User: The target is a transporter from Nautilia, possibly just one domain of it: MNKLIGEITDIQSLERLNLIKCKVGSQTVNVLMLEMNIDMKPGKKAELLIKPTAVSISGERCSFENSLRGQISEINKGEILSSITVDVEGFEIECIMLSEYDNFEKNVFVMFKANDVAIGKVFE

The starting design is a 93-residue minibinder: NNFYDRNFSLKVGTFSIDKNGKIGYHTYDFTGKFPDIIELMKETFDEEEIPLDSNQLEIMIEYFEEELDDDDDDDDKEINLSIGGFSFTLTPQ

Co-folded model of the target and the binder:
């Protein structure tokens, strides 16, 4: 499971549904969240969780709710599946994809939906 | 402590949106050993036609397993996880 640490910068609420924006380095991660954990406020840090199979990689930015610039640091090519690791703001993000689609230049976009991001721990 | 041998209460919150954009909120409670809770939740969600995808389920299982393996004297502590349209609260019994 991929883990990032982000600082909560904005919370937009519609009743118990929340759009949380987290700053990860110079980039922003969007998270859809039903109800908030206690003490969730702008300025606090949160653990962000993303499954490697929910991560896509592209050479160009696409219409995803999250699109983070990064650099490929490792490719582990298998017969059917490949694991691609991308360095994003000092975090390593693993993407699992079909091996026929793992031919990228070093600079890529890591993409995932806001509802595929989990929030676990919240710290100061 | 063996995570799979312990008894828990799992509270699950979810929401629905009607055609006018009005949000409805729903809560489910399950108790028992964690594997039994997962099976009960799956059966309930199938009957209620509530979509819970395998990625969300795997994140929930992995997160709770890791948090309880931390062994930080948190035997009575609630563990919360929010993902997509779901809110999960796991409480040791």
């Amino acid at each position: 499971m991929n883990k990032l640490i982000g600082e909560i910068t904005d919370i937009q609420s519609l009743e118990r549904l929340n759009l949380i924006k987290c700053k990860v380095g110079s980039q922003t991660v969007n998270v859809l969240m039903l109800e908030m954990n206690i003490d969730m406020k702008p300025g606090k840090k949160a653990e962000l969780l993303i499954k490697p199979t929910a991560v896509s990689i592209s050479g160009e930015r696409c219409s995803f709710e999250n699109s983070l610039r990064g650099q490929i640091s490792e490719i582990n090519k298998g017969e059917i599946l490949s694991s691609i690791t991308v360095d994003v703001e000092g975090f390593e993000i693993e993407c699992i994809m079909l091996s026929e689609y793992d031919n990228f230049e070093k600079n890529v976009f890591v993409m995932f939906k806001a509802n595929d991001v989990a929030i676990g721990k919240v710290f100061e | 402590n063996n995570f799979y041998d312990r008894n828990f209460s799992l509270k699950v919150g979810t929401f629905s949106i009607d055609k006018n954009g009005k949000i409805g909120y729903h809560t489910y409670d399950f108790t028992g050993k964690f594997p039994d809770i997962i099976e009960l939740m799956k059966e309930t969600f199938d009957e209620e036609e509530i979509p819970l995808d395998s990625n969300q389920l795997e994140i929930m299982i992995e997160y709770f397993e890791e948090e309880l393996d931390d062994d930080d004297d948190d035997d009575d502590k609630e563990i919360n996880l929010s993902i997509g349209g779901f809110s999960f609260t796991l409480t040791p019994q």

How does it sit on the target?

Model: None of these binders has been made or assayed; all structures and binding effects are predictions. The binder's third strand pairs with the target through a backbone hydrogen bond from Ser82 to target Ile119. Binder Phe15, Ile23 and Tyr25 cover a patch around target Leu14, Leu17 and Leu34. The second helix rests Ile59 and Tyr63 on the surface, while its glutamates form salt bridges with target Lys3, Lys51 and Lys121.

User: What does Phe15 to Tyr do in the binder's first strand?

Model: It is expected to help, and joins the running best. Phenylalanine lies against target Leu17 and Leu34, whereas tyrosine keeps only Leu17, and binder Asn80 gains contact with target Met36. The added hydroxyl has no evident partner, so the contacts leave the gain unexplained.

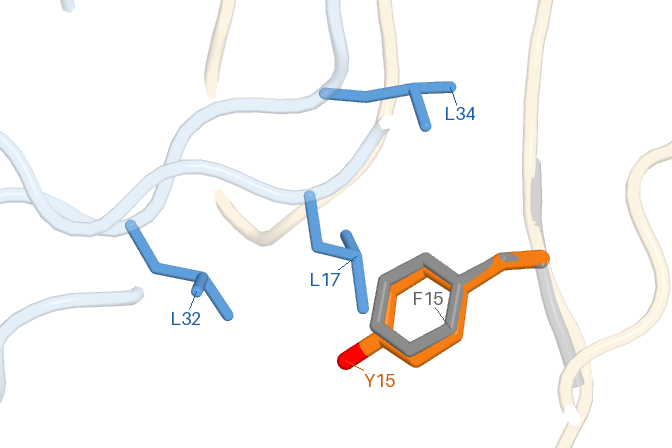
Phe15 to Tyr, with the old side chain gray, the new one orange, and target Leu17, Leu32 and Leu34 blue. Throughout, dashed lines are the polar contacts of just the one model drawn; the text follows the consensus of the predictions, so the two can differ.

User: And Gly85 to Ser, in the loop after the third strand?

Model: The modelled interface is about as good as before, so glycine stays. Serine turns a glancing contact with target Leu34 into a fuller one, but the binder shifts, losing contacts with target Leu14, Glu15 and Leu17 while gaining others. These changes may cancel out.

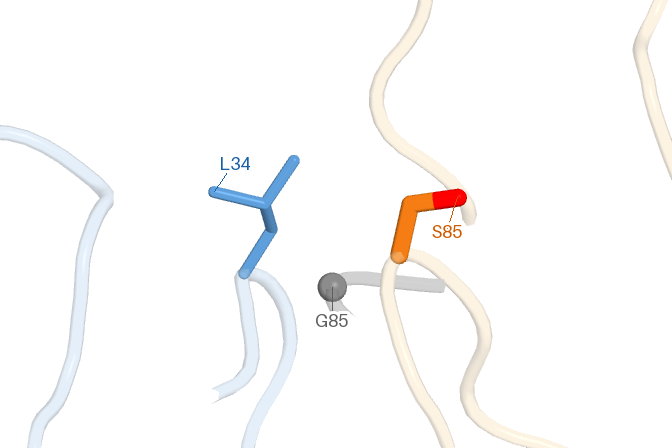
Gly85 to Ser, beside target Leu34.

User: What about its neighbor, Gly84 to Leu?

Model: This mutation is expected to hurt and is dropped. Glycine makes a backbone hydrogen bond with target Asn115. Leucine touches target Leu32, Met33, Leu34 and Asn115, but that bond disappears and the binder moves, suggesting too little room for a bulky side chain.

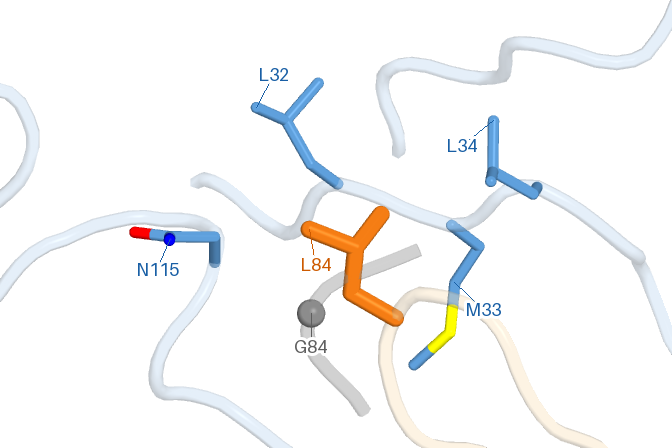
Gly84 to Leu, among target Leu32, Met33, Leu34 and Asn115.

User: How does Gly13 to Ser fare in the first strand?

Model: Little change is expected, and the running best stands. Glycine only grazes target Leu34, and serine only grazes that residue and target Arg16, so its hydroxyl seems to add little.

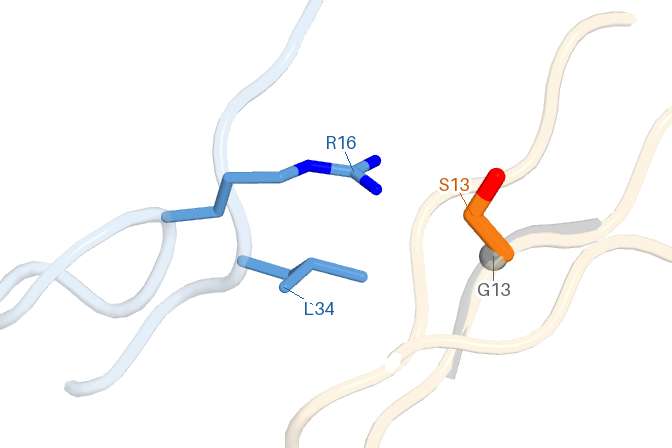
Gly13 to Ser, near target Arg16 and Leu34.

User: The next step combines Thr27 to Asp in the second strand with Ser82 to Ala and Ile83 to Ser in the third. What happens?

Model: The modelled interface improves greatly, and all three are carried forward. Thr27 has no lasting partner, while the negatively charged Asp27 forms a salt bridge with target Arg16. Ala82 preserves serine's contact with target Met33 and its backbone bond to Ile119, which needs no hydroxyl. The smaller Ser83 touches target Ala118 more lightly than isoleucine. The salt bridge is a plausible contributor, but this step cannot separate the three.

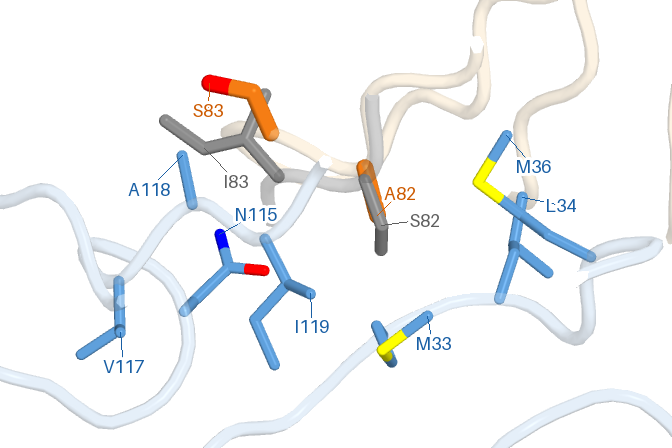
Ser82 to Ala and Ile83 to Ser, with target residues including Met33, Ala118 and Ile119.

User: What follows from Asp27 to Glu?

Model: It is expected to hurt badly, so aspartate remains. The charge is the same, yet the salt bridge to target Arg16 is lost and glutamate finds no replacement. This suggests that the bridge matters and depends on the shorter side chain.

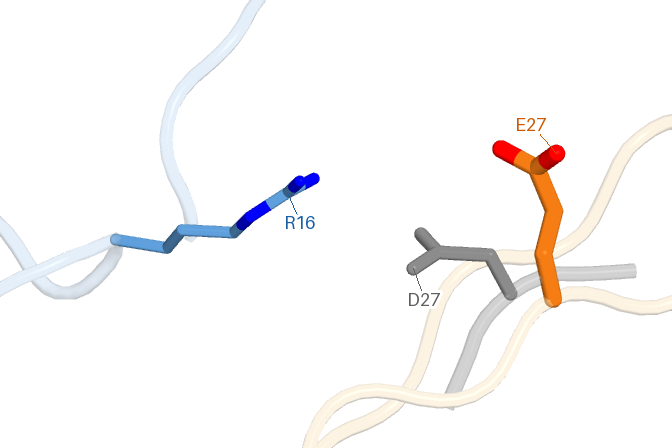
Asp27 to Glu, with target Arg16.

User: And Tyr63 to Glu, in the second helix?

Model: The modelled interface deteriorates sharply, and tyrosine is kept. Its ring spans target Leu49 and Gly120, while glutamate reaches only Leu49. A charged group is probably a poor substitute for a broad ring on this nonpolar patch.

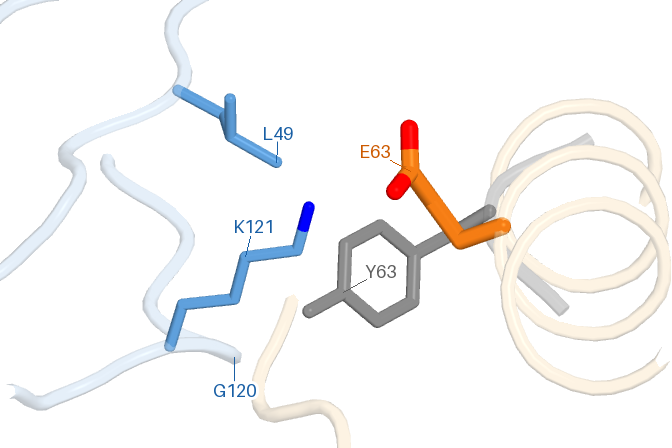
Tyr63 to Glu, with target Leu49, Gly120 and Lys121.

User: Back in the loop, what does Gly85 to Ala do?

Model: The modelled interface holds roughly level, and the running best keeps glycine. In the current design, Gly85 makes a hydrogen bond from its backbone to target Asn115. Alanine merely brushes target Leu34 and Asn115, but binder Gly84 picks up a bond to Asn115, which may compensate.

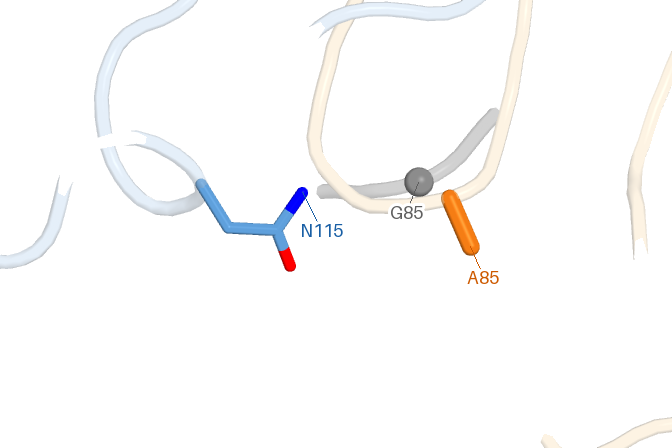
Gly85 to Ala, next to target Asn115.

User: What about Glu67 to Pro, in the second helix?

Model: Proline is expected to hurt and is not adopted. It gives up glutamate's salt bridge with target Lys121 and makes no lasting contact. Lacking a backbone amide hydrogen, it may also disturb the helix.

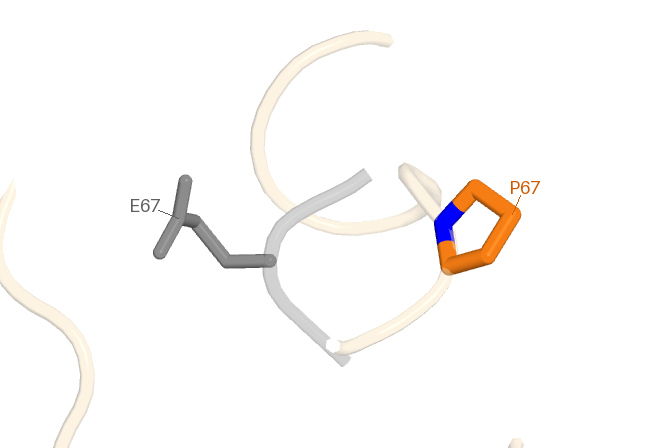
Glu67 to Pro, with the old binder laid onto the new pose and no target residue close enough to draw.

User: Earlier in the same helix, how does Gln56 to Lys fare?

Model: The modelled interface improves, and Lys56 becomes part of the running best. Glutamine has no consistent contact with the target. Lysine forms a salt bridge with target Asp116 and a hydrogen bond to the backbone of Asn115, so its length and positive charge appear to suit this acidic spot. Binder Asn55 also gains a hydrogen bond to target Thr53. Binder Asp53 now lies near target Asp116, a pairing of like charges that the lysine may soften.

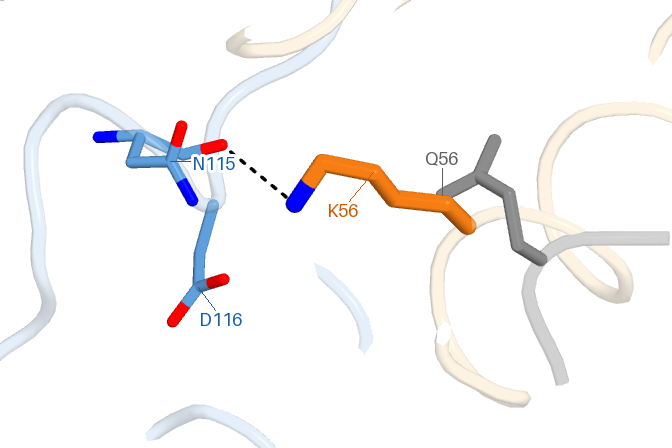
Gln56 to Lys, with target Asn115 and Asp116.

User: With Lys56 in place, what comes of trying Gly85 to Ala again?

Model: This time it is expected to hurt, so glycine stays. Both residues only skim target Leu34 and Asn115, and the contacts do not explain the loss. The loop may need glycine's backbone freedom more in this design. A mutation that is neutral in one setting need not be neutral in another.

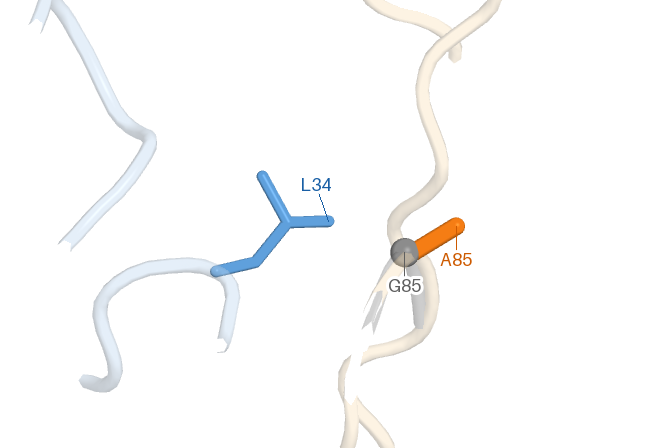
Gly85 to Ala, near target Leu34.

User: What does Phe34 to Met do in the binder's first helix?

Model: The modelled interface deteriorates, and phenylalanine is retained. Neither side chain keeps in touch with the target, yet binder Lys56 loses its hydrogen bond to the backbone of target Asn115. Binder Ser83, which in the running best bonds to the backbone of target Asn115 and Val117, loses those bonds too. The effect is presumably indirect, perhaps through the binder's own packing.

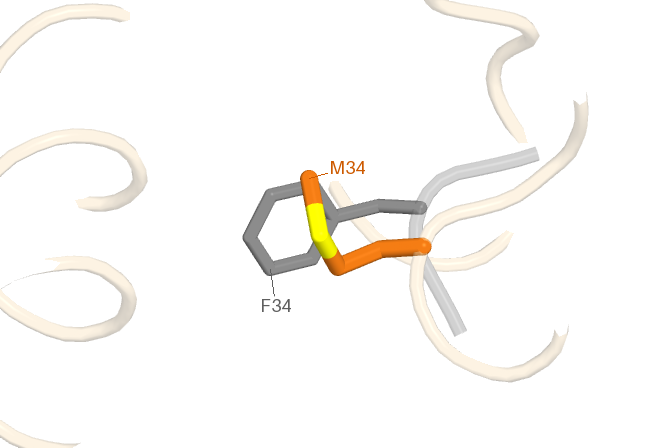
Phe34 to Met, with no target residue near enough to show.

User: And Lys42 to Leu, also in the first helix?

Model: It is expected to hurt and is discarded. Neither lysine nor leucine has a lasting target partner. Binder Asn80 and Ser87 gain contact with target Met36, while binder Ser83 loses its hydrogen bonds to the target backbone and its contact with target Ala118. That exchange may be unfavorable, though how the leucine would cause it is unclear.

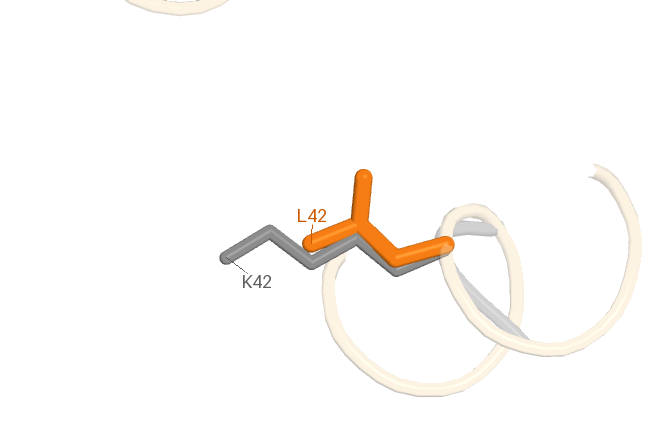
Lys42 to Leu, with no target residue within drawing range.

User: Next come Glu58 to Asp and Ile61 to Thr in the second helix, with Ser87 to Ala in the fourth strand. What is the result?

Model: Together they are expected to hurt, and none is kept. Glu58 forms a salt bridge with target Lys51, which the shorter aspartate hardly reaches. Position 61 stays out of steady contact either way. Ser87 grazes target Leu34 and Glu35, whereas alanine settles against Leu34 and Met36. The lost bridge is a likely cost, but the step does not isolate it.

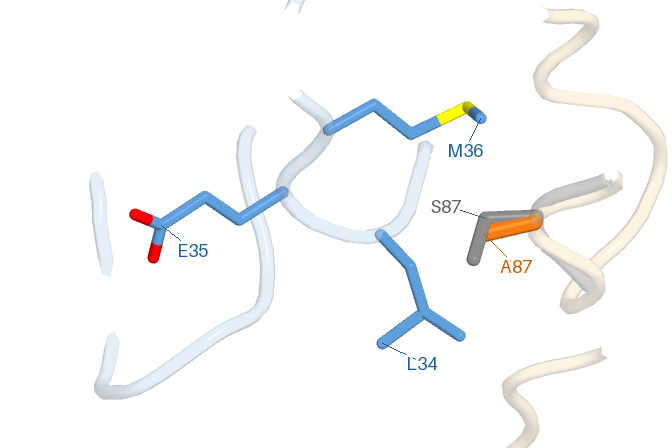
Ser87 to Ala, with target Leu34, Glu35 and Met36.

User: How about Ile59 to Leu, in the second helix?

Model: The modelled interface deteriorates, so isoleucine remains. Isoleucine rests on target Met1 and Lys51. Leucine leaves Met1 and touches target Leu49, Ile50, Lys51 and Ala118. Meanwhile binder Tyr63 loses contact with target Lys121, and binder Lys56 and Ser83 lose their hydrogen bonds to target Asn115. The different branching may broaden this residue's contacts at its neighbors' expense.

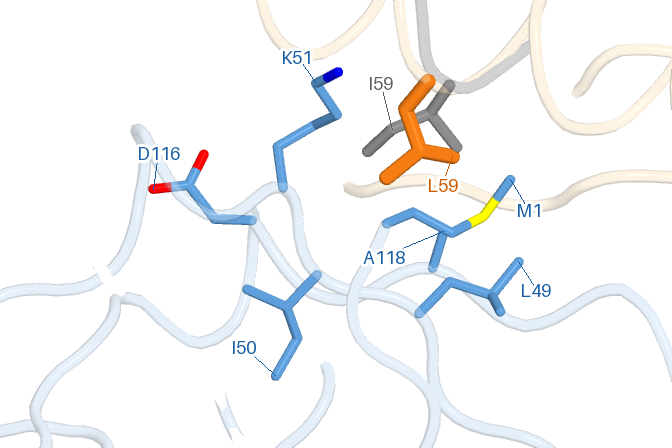
Ile59 to Leu, among target Met1, Leu49, Ile50, Lys51, Asp116 and Ala118.

User: What happens with Asn80 to Asp, in the third strand?

Model: This mutation is expected to hurt a great deal and is rejected. Asparagine lies against target Ile38, and aspartate touches both Met36 and Ile38. The two are similar in shape, so the trouble may be a negative charge placed against nonpolar side chains. The hydrogen bonds from binder Lys56 and Ser83 to the target backbone also disappear.

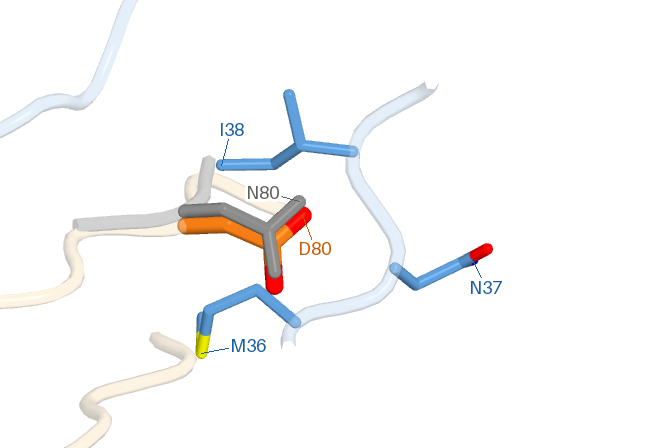
Asn80 to Asp, beside target Met36, Asn37 and Ile38.

User: And Ser83 to Gly, on the same strand?

Model: With glycine the modelled interface deteriorates, and serine is kept. Serine makes hydrogen bonds to the backbone of target Asn115 and Val117 and sits against Ala118. Glycine only brushes those residues and target Met33, and binder Gly84 loses a backbone bond with target Leu32. A small polar side chain seems to help hold this strand in place.

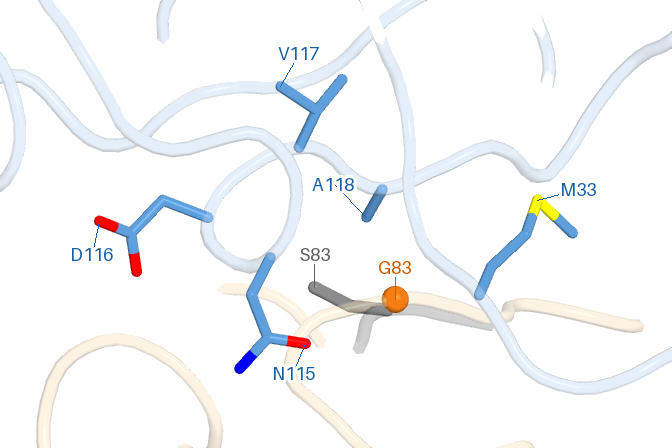
Ser83 to Gly, with target Met33, Asn115, Asp116, Val117 and Ala118.

User: What does Glu62 to Asp do in the second helix?

Model: It is expected to hurt, leaving the running best unchanged. Glutamate touches target Met1 and forms a salt bridge with Lys51, while aspartate holds on to neither, probably because it is too short. Binder Lys56 also loses its bridge to target Asp116.

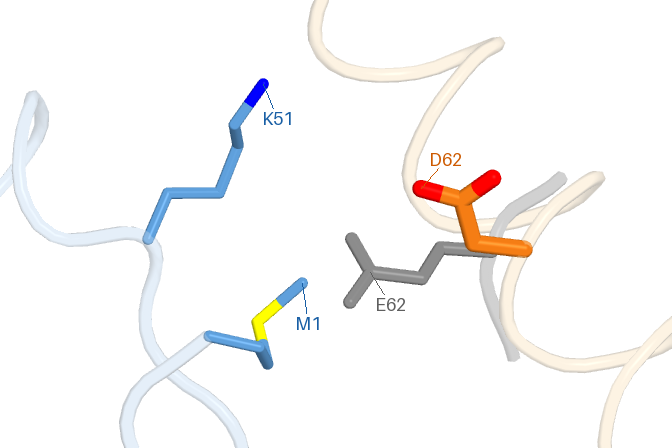
Glu62 to Asp, with target Met1 and Lys51.

User: What about Asp29 to Thr in the second strand, Asp71 to Ser in a loop, and Ser87 to Ala, all together?

Model: The modelled interface deteriorates, and all three are dropped. Positions 29 and 71 have no lasting target contact before or after. Ala87 lies more fully against target Leu34 than serine does, but binder Lys56 and Ser83 lose their hydrogen bonds to the target backbone. Ser87 to Ala appears in two unfavorable steps, though never alone, so its own effect is unknown.

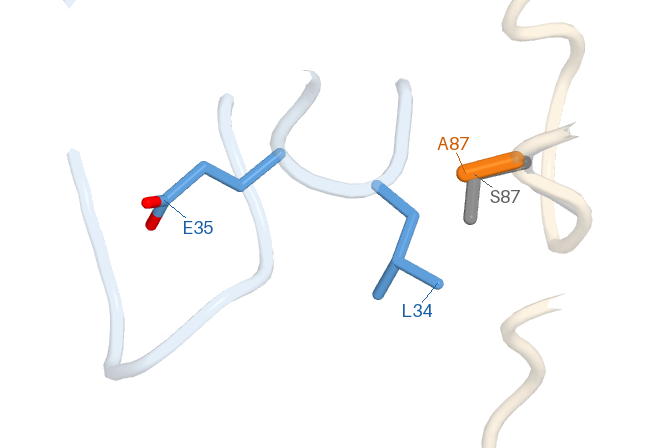
Ser87 to Ala, near target Leu34 and Glu35.

User: Which design comes out best overall?

Model: The one carrying Phe15 to Tyr, Thr27 to Asp, Gln56 to Lys, Ser82 to Ala and Ile83 to Ser. Its modelled interface is far better than the starting one and is predicted with confidence.

Its sequence is: NNFYDRNFSLKVGTYSIDKNGKIGYHDYDFTGKFPDIIELMKETFDEEEIPLDSNKLEIMIEYFEEELDDDDDDDDKEINLASGGFSFTLTPQ

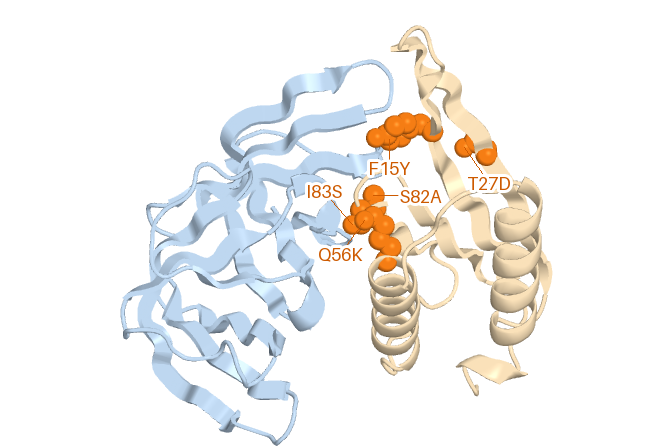
The whole final complex, with the target pale blue, the binder pale orange, and the side chains that differ from the start as orange spheres.

User: So what does this target want from a binder?

Model: The predictions favor small residues where the binder's third strand and the following loop meet the target backbone. Ala82 pairs with target Ile119, Ser83 bonds to target Asn115 and Val117, and Gly84 bonds to target Leu32 and Leu34. Nothing tried at position 85 improves on glycine, and a neutral Asn80 is preferred beside target Ile38.

On either side, they favor rings and nonpolar side chains. Binder Tyr15, Ile23 and Tyr25 cover the patch around target Leu14 and Leu34, Ile59 rests on target Met1 and Lys51, and Tyr63 spans target Leu49 and Gly120. They also favor complementary charges of suitable reach: the short Asp27 for target Arg16, Lys56 for target Asp116, the longer Glu58 and Glu62 for target Lys51, and Glu67 for target Lys121. Binder Glu66 pairs with target Lys3, though no step varies it.

The predictions disfavor bulk at position 84, negative charge at 63 or 80, proline at 67, and changing the length of an acidic side chain that already reaches its partner. Even the mutations at binder positions 34 and 42, away from the target, are expected to hurt.